# Recognition of a thioesterase by a designed nanobody

The target was a thioesterase from Robbsia andropogonis: MDAYGHVNNSMYFVYMDQLRILWLESLGLQRPVGQGPAVVNAFMNYRRQLIYPADIICTLYAKPPGRSSMNTRFDVRRQDQPDVVVSDGGATVVWTDYALGQSVPLPDALRARLPAPLA

The starting nanobody (VHH) was: DVQLVESGGGLVQPGGSLRLSCAASGRSVSRYTIGWFRQAPGKEREFVVAISRKGRTYDAVSLEGRFTISRDNAKNTVYLQINSLRPEDTAVYYCASSIRDYDLYRTTIIVLLYWGQGTLVTVSS

Backbone model:
């Protein structure tokens, strides 16, 4: 955390990563041993400073997936000012065979929770 | 197995009112934060209002109090009352549900992860 009581920029990535993990765990997916999500790209835009400690609302949603990938979107708002986006970001997640380092199709159970694929 | 289904959208006149419904299954609306968002074509999703499990409301100040959330636990449904409708309120309205309240690094976090399909509100000019 920064010495002036502001939320450090890296903490927004921590929030985004933790929420994605919680979301995936909440789905109760049965996944083959050695297969799972890999983040291949992540970004964050810092629109406003957030004074620490802060009560926040985070949203996480996915865009329509590809065969092996999904693009997630994330934003952070203050609970006392929820119409103002403090930070927004996203991540590209590829379902991966970890031993082979190769992409595999998203599990059907996960795909069923995502919007229809892009045209 | 959480599902949220929005309904009540339609075509309305400016200055009119509309009530949207978010019917939940797979969870009780009394145990989670439920919120409303909207998305106009070509725009980002915009926060409208939310209500916590304890009944605290979170309101978008820019919407000037025209949007009121309420909860009916017996029907397992959350409502959005929209008053004094304007053409700029035209959007798809989504409800969203939290997974749980969460403390992370001395920060209290409401996490909205479950989304409905949306209901279209069109305000004629």
């Amino acid at each position: 955390m920064d010495a002036y009581g502001h939320v450090n920029n890296s903490m927004y990535f921590v929030y985004m990563d933790q929420l994605r993990i919680l979301w995936l765990e909440s789905l109760g997916l049965q996944r083959p041993v050695g297969q799972g999500p890999a983040v291949v790209n992540a970004f964050m835009n810092y629109r406003r400073q957030l004074i620490y400690p802060a009560d926040i609302i985070c949203t996480l949603y996915a865009k329509p997936p590809g065969r092996s990938s999904m693009n997630t979107r994330f934003d952070v708002r203050r609970q006392d000012q929820p119409d103002v986006v403090v930070s927004d970001g996203g991540a590209t997640v590829v379902w991966t065979d970890y031993a082979l380092g190769q992409s595999v199709p998203l599990p059907d159970a996960l795909r069923a929770r995502l919007p229809a694929p892009l045209a | 197995d959480v599902q949220l289904v929005e309904s009540g959208g339609g075509l309305v006149q400016p200055g009119g009112s509309l009530r949207l419904s978010c019917a939940a299954s797979g969870r009780s609306v009394s145990r989670y934060t439920i919120g409303w968002f909207r998305q106009a074509p070509g725009k980002e999703r915009e926060f409208v209002v939310a209500i916590s499990r304890k009944g605290r409301t979170y309101d978008a100040v820019s919407l000037e109090g025209r949007f009121t959330i309420s909860r009916d636990n017996a029907k397992n449904t959350v409502y959005l009352q929209i008053n004094s409708l304007r053409p700029e309120d035209t959007a798809v309205y989504y409800c969203a549900s939290s997974i749980r309240d969460y403390d992370l690094y001395r920060t209290t976090i409401i996490v909205l992860l479950y989304w409905g399909q949306g209901t279209l509100v069109t305000v004629s000019s």

Residues are numbered sequentially along each chain, not by an antibody scheme. The site combined a target strand, Ala54 to Tyr61, with a helical face bearing Tyr15, Leu19, Leu22 and Trp23. The binder's third complementarity-determining region (CDR3) paired with that strand through the backbones of Thr108, Ile110 and Leu112, while CDR2 and framework residues met the target between Arg77 and Asp83.

All structures and outcomes were computed, not measured by experiment. Each candidate was made from the best design so far, called the working design, and compared with it.

## Y102F/I110V

With Y102F/I110V, the modelled complex seemed about as tightly bound. Without its hydroxyl, ring 102 moved from target Leu22 to Gln18 and Leu19. The shorter Val110 lost target Gln79 but preserved the strand pairing and its contact with target Ile57, which apparently sufficed. Neither mutation was kept.

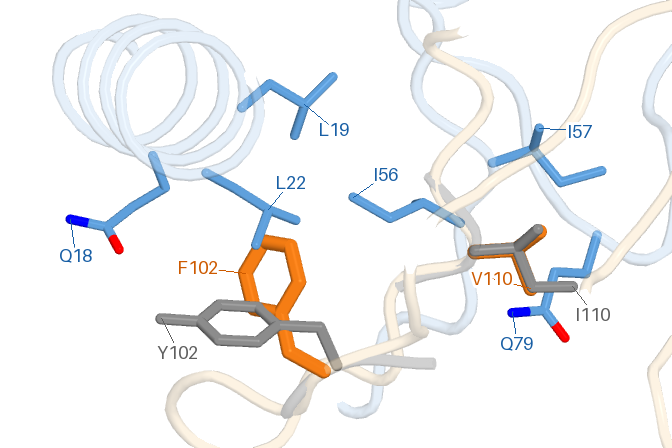
Y102F and I110V are shown with old side chains gray, new ones orange, and target residues, including Leu22 and Ile57, blue. The close-ups each come from a single predicted structure, whose polar contacts are dashed; some don't hold up in repeat predictions, and the text doesn't count them.

## R100V

The R100V variant was predicted to bind about as strongly. Arg100 had only grazed target Leu22, and valine found no lasting partner, so little was evidently at stake. Arginine stayed.

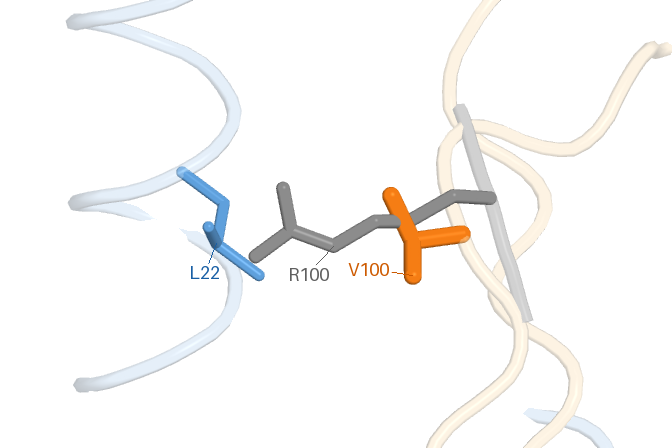
R100V is shown beside target Leu22.

## I34M/L104R

Predicted binding after I34M/L104R was stronger, and this became the working design. Residue 34, in CDR1, had no persistent target contact in either form. Leu104 had rested against target Tyr15, whereas arginine merely brushed Tyr52. Binder Thr108 gained a backbone hydrogen bond to target Asp55, while its neighbors Thr107 and Ile109 lost some packing. These contacts did not explain the gain or single out either mutation.

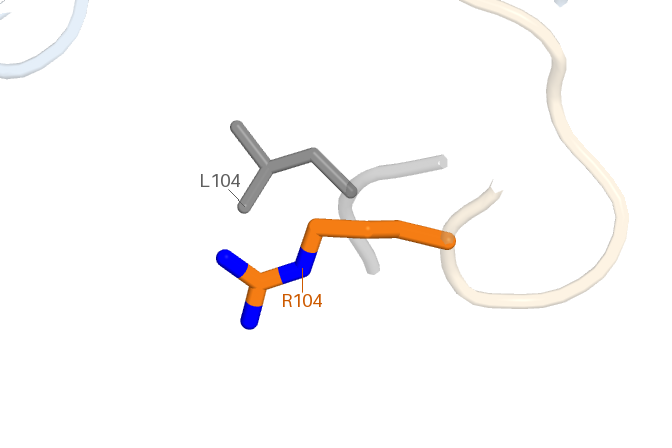
L104R is shown with the old binder laid onto the new pose.

## I109V

For I109V, computed affinity was similar to that of the working design. Valine lay against target Ile56 as isoleucine had, suggesting that the extra methyl group contributed little. The mutation was not adopted.

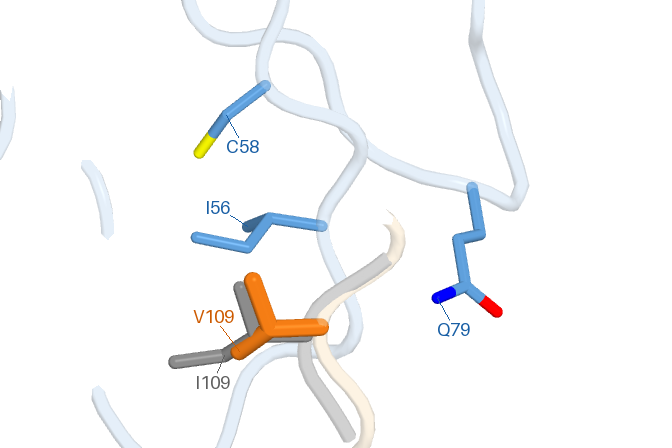
I109V is shown with target Ile56, Cys58 and Gln79.

## Y102V/R104K/I110V/L112K

Y102V/R104K/I110V/L112K was predicted to be strongly unfavorable for binding and was discarded. No reliable binding arrangement emerged, so new contacts could not be read. Leu112 had covered target Ile57 and Thr59, and placing a charge there was a plausible cause, though the other mutations could have contributed.

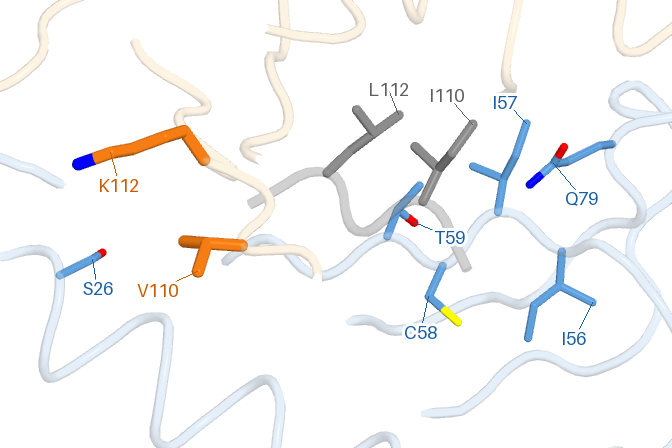
L112K and I110V are laid onto the earlier pose, near target Ile57, Thr59 and Gln79.

## R100S/Y102F/L112P/Y114F

With R100S/Y102F/L112P/Y114F, the binder was expected to bind far less avidly, and it could not be placed with confidence. Leu112 had formed backbone hydrogen bonds with target Cys58 and Leu60. Proline lacks an amide hydrogen and probably disrupted that pairing, although its effect was not isolated. The working design stood.

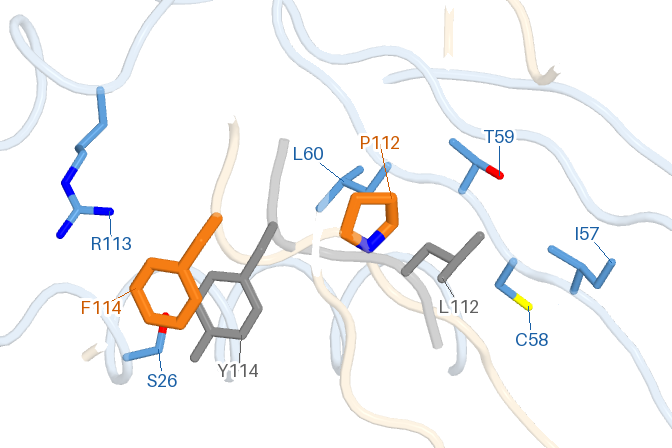
L112P and Y114F are shown with target Ser26, Cys58 and Leu60.

## T108V/I109Y/I110T/Y114D

With T108V/I109Y/I110T/Y114D, the modelled complex seemed much more loosely bound, and the candidate was dropped. Strand pairing persisted, Tyr109 reached target Tyr15, and Asp114 formed a salt bridge with target Arg113. However, Thr110 hydrogen-bonded to target Gln79 without covering Ile57, and framework Glu44 and Arg45 lost their bonds to target Arg47 and Arg77. These losses may have outweighed the new contacts.

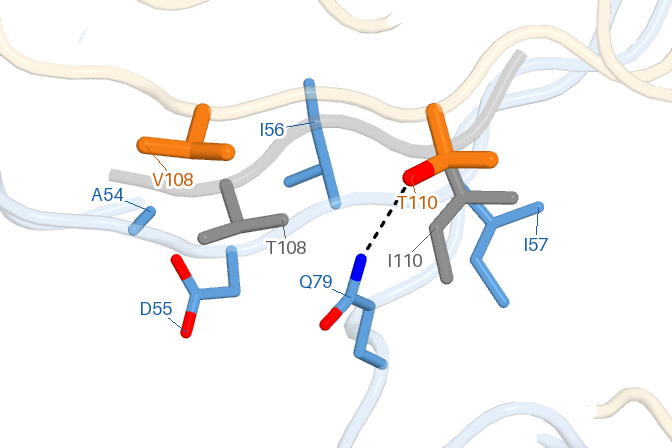
I110T and T108V are shown with target Ala54 through Ile57 and Gln79.

## Y58T/I110S

The Y58T/I110S variant was predicted to bind much less strongly and was set aside. In CDR2, residue 58 exchanged target Gln79 for Pro82. Ser110 retained its backbone bonds but gave up packing against target Ile57 and Gln79. Both side chains had become small and polar, which probably left this patch poorly covered.

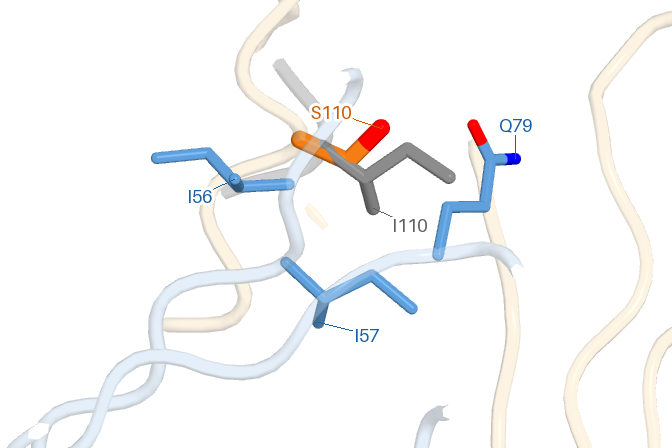
I110S is shown with target Ile56, Ile57 and Gln79.

## T107Y

Computed binding after T107Y was about the same. Tyrosine added target Tyr52 to threonine's contacts with Pro53 and Ala54, and binder Arg106 settled against target Pro53. Extra packing at this end of the strand apparently offered little, and Thr107 remained.

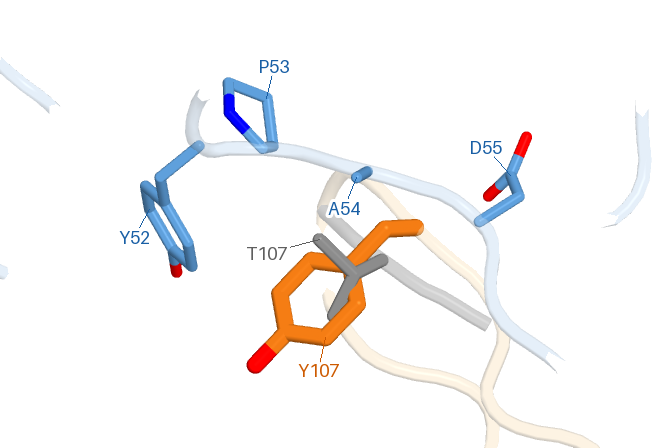
T107Y is shown with target Tyr52 through Asp55.

## Y58S/T107I

For Y58S/T107I, predicted affinity was far below that of the working design, which was retained. Ser58 replaced ring packing on target Gln79 with a hydrogen bond to its backbone. Residue 107 moved to target Tyr52 and Ile56, the backbone bonds nearby rearranged, and binder Ser62 lost a hydrogen bond to target Asp83. Another large loss without Tyr58 suggested that its ring mattered, though neither candidate removed it alone.

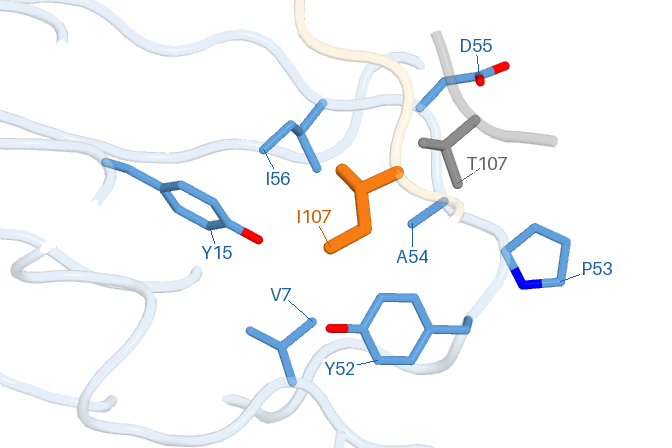
T107I is shown with target Tyr52, Pro53, Ala54 and Ile56.

## L112F

L112F was computed to be favorable for binding and entered the working design. Like leucine, phenylalanine lay over target Ile57 and Thr59 while its backbone paired with Cys58 and Leu60. Since the partners were unchanged, the broader nonpolar ring presumably covered the same surface more fully.

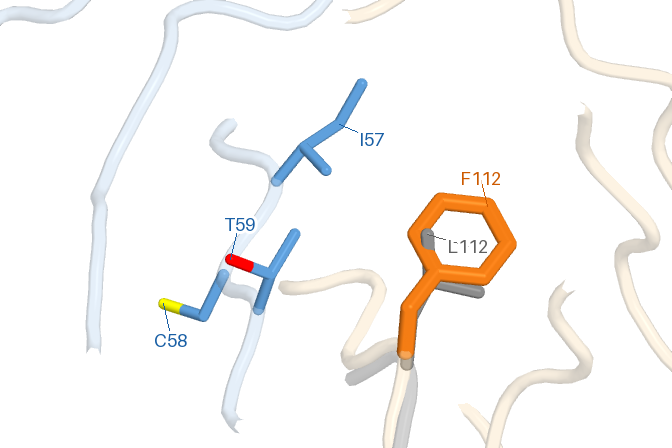
L112F is shown with target Ile57, Cys58 and Thr59.

## T108R/L113A

With T108R/L113A, the binder was expected to bind much as before, and the pair was not adopted. Arg108 lay against target Asp55, a complementary charge, although no salt bridge appeared. Ala113 kept target Trp23 but lost leucine's contacts with Leu19, Leu22 and Leu60, while binder Tyr102 moved onto target Leu19 and Leu22. Gains and losses may have cancelled.

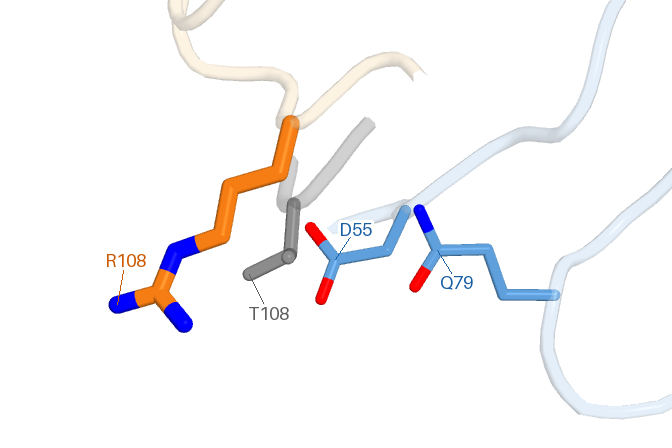
T108R is shown with target Asp55 and Gln79.

## Y102R/R104L

With Y102R/R104L, the modelled complex seemed about as tightly bound. Residue 102 went from no stable contact to skimming target Tyr15, and residue 104 traded glancing contacts with target Met11 and Tyr15 for one with Tyr52. Both positions appeared peripheral, and the working design was unchanged.

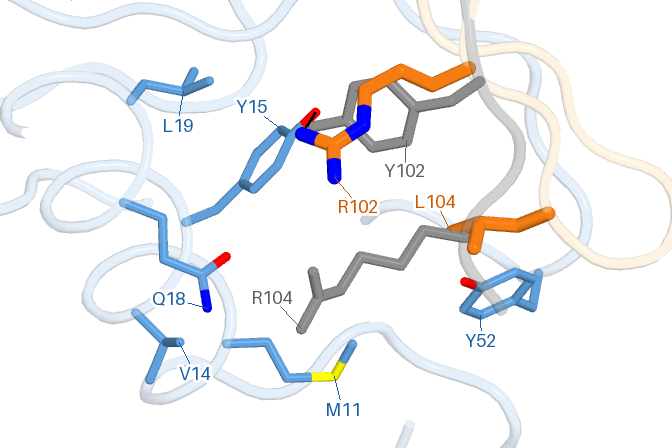
Y102R and R104L are shown with target Met11, Tyr15 and Tyr52.

## R56H/Y105F/R106K/F112E

The R56H/Y105F/R106K/F112E variant was predicted to bind far less strongly and was rejected. The binder shifted, leaving His56 and Phe105 without steady partners and Lys106 in only light contact. Glu112 abandoned target Ile57 and Thr59 for Tyr61 and lost its backbone pairing with Cys58. A carboxylate probably suited this surface poorly, though it did not act alone.

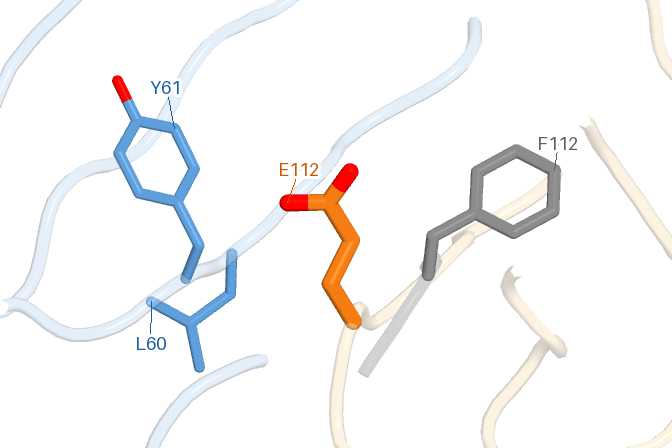
F112E is shown near target Leu60 and Tyr61, with the old binder laid onto the new pose.

## I110W/F112Y

Predicted binding after I110W/F112Y was much weaker, and neither mutation was kept. Both residues retained their partners, and only a hydrogen bond from binder Ser62 to target Asp83 disappeared, so the contacts hardly explained the drop. Crowding by the indole or burial of the tyrosine hydroxyl was possible.

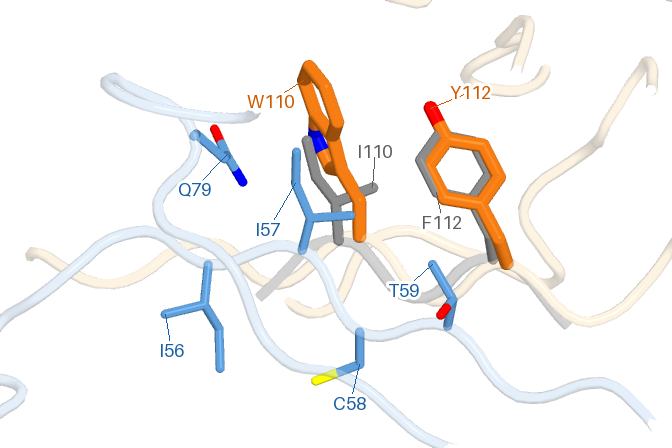
I110W and F112Y are shown with target Ile56 through Thr59 and Gln79.

## L113A

For L113A, computed affinity was lower than that of the working design, which stayed in place. Alanine touched target Trp23 and made a backbone hydrogen bond to it, but could not reach Leu19, Leu22 or Leu60. Lost hydrophobic packing was the likely cost, implying that Arg108 had compensated in the neutral T108R/L113A pair.

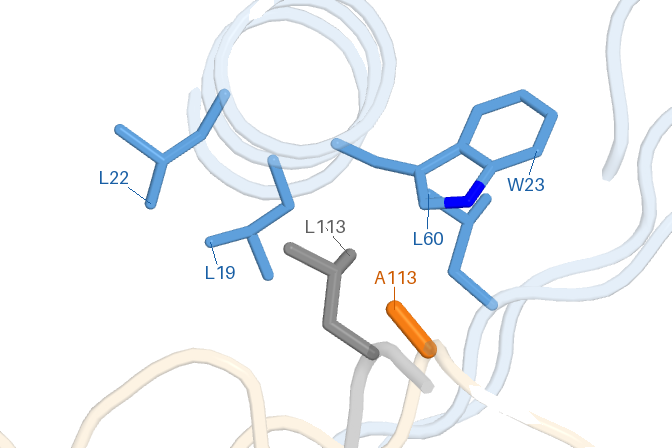
L113A is shown with target Leu19, Leu22, Trp23 and Leu60.

## I99L

I99L was predicted to be roughly neutral for binding and was not retained. Packing against target Leu22 gave way to light contact with Leu19 and Leu22, apparently an even exchange between nonpolar isomers.

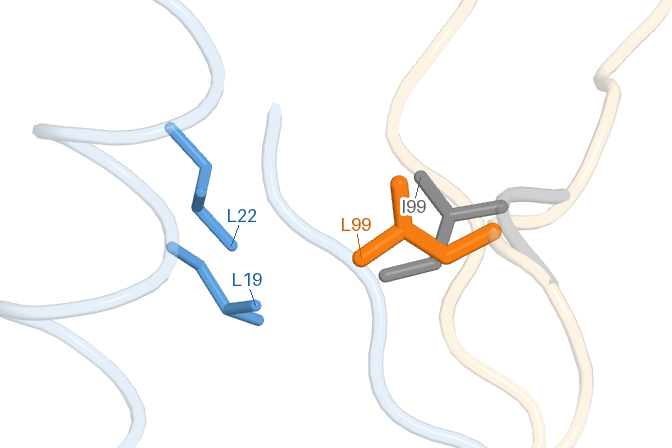
I99L is shown with target Leu19 and Leu22.

## I99L/T108R/V111P/L113A

With I99L/T108R/V111P/L113A, the binder was expected to bind more avidly, and all four mutations were adopted. Leu99 met target Leu22 and Trp23, and binder Tyr102 met target Gln18 and Leu22, perhaps covering surface vacated by Leu113. Arg108 lay against target Asp55 and extended the backbone pairing to Ala54. Pro111 kept valine's contact with target Leu19. Unlike residue 112, it had no role in the strand's hydrogen bonds, so proline may have stiffened the loop at little cost. V111P was never tested alone, and the gain belonged to the combination.

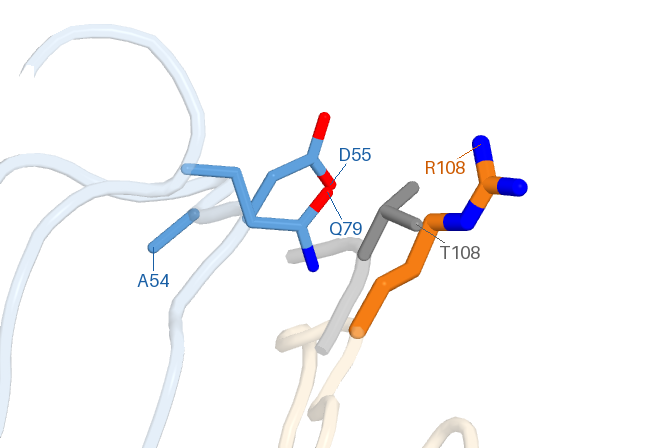
T108R is shown with target Ala54, Asp55 and Gln79.

## The resulting design

The best design carried I34M/I99L/L104R/T108R/V111P/L112F/L113A and was predicted to bind far more strongly than the starting nanobody.

Its sequence was: DVQLVESGGGLVQPGGSLRLSCAASGRSVSRYTMGWFRQAPGKEREFVVAISRKGRTYDAVSLEGRFTISRDNAKNTVYLQINSLRPEDTAVYYCASSLRDYDRYRTRIIPFAYWGQGTLVTVSS

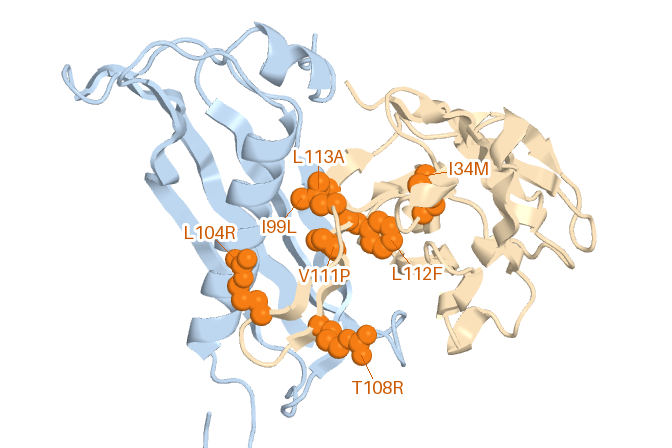
The whole complex is shown with the target pale blue, the binder pale orange and the mutated side chains as orange spheres.

## What the target asked of a binder

The predictions favored a CDR3 that paired with target Ala54, Ile56, Cys58 and Leu60 through the backbones of residues 108, 110 and 112, and covered that strand with nonpolar side chains. Isoleucine or valine suited position 110, and phenylalanine at 112 gave the only gain traced to a lone mutation. Arginine at 108 appeared useful beside target Asp55. The target's Leu19, Leu22 and Trp23 called for hydrophobic cover, from either binder Leu113 or the combination of Leu99, Pro111 and Ala113. The favored designs also kept Tyr58 against target Gln79, along with framework bonds to target Arg47, Arg77 and Asp83.

Single mutations at binder positions 100, 107 and 109 made little difference. The predictions disfavored charge or proline at 112, small polar residues at 58 or 110, and tryptophan at 110 together with tyrosine at 112, although each of these warnings came from candidates with several mutations.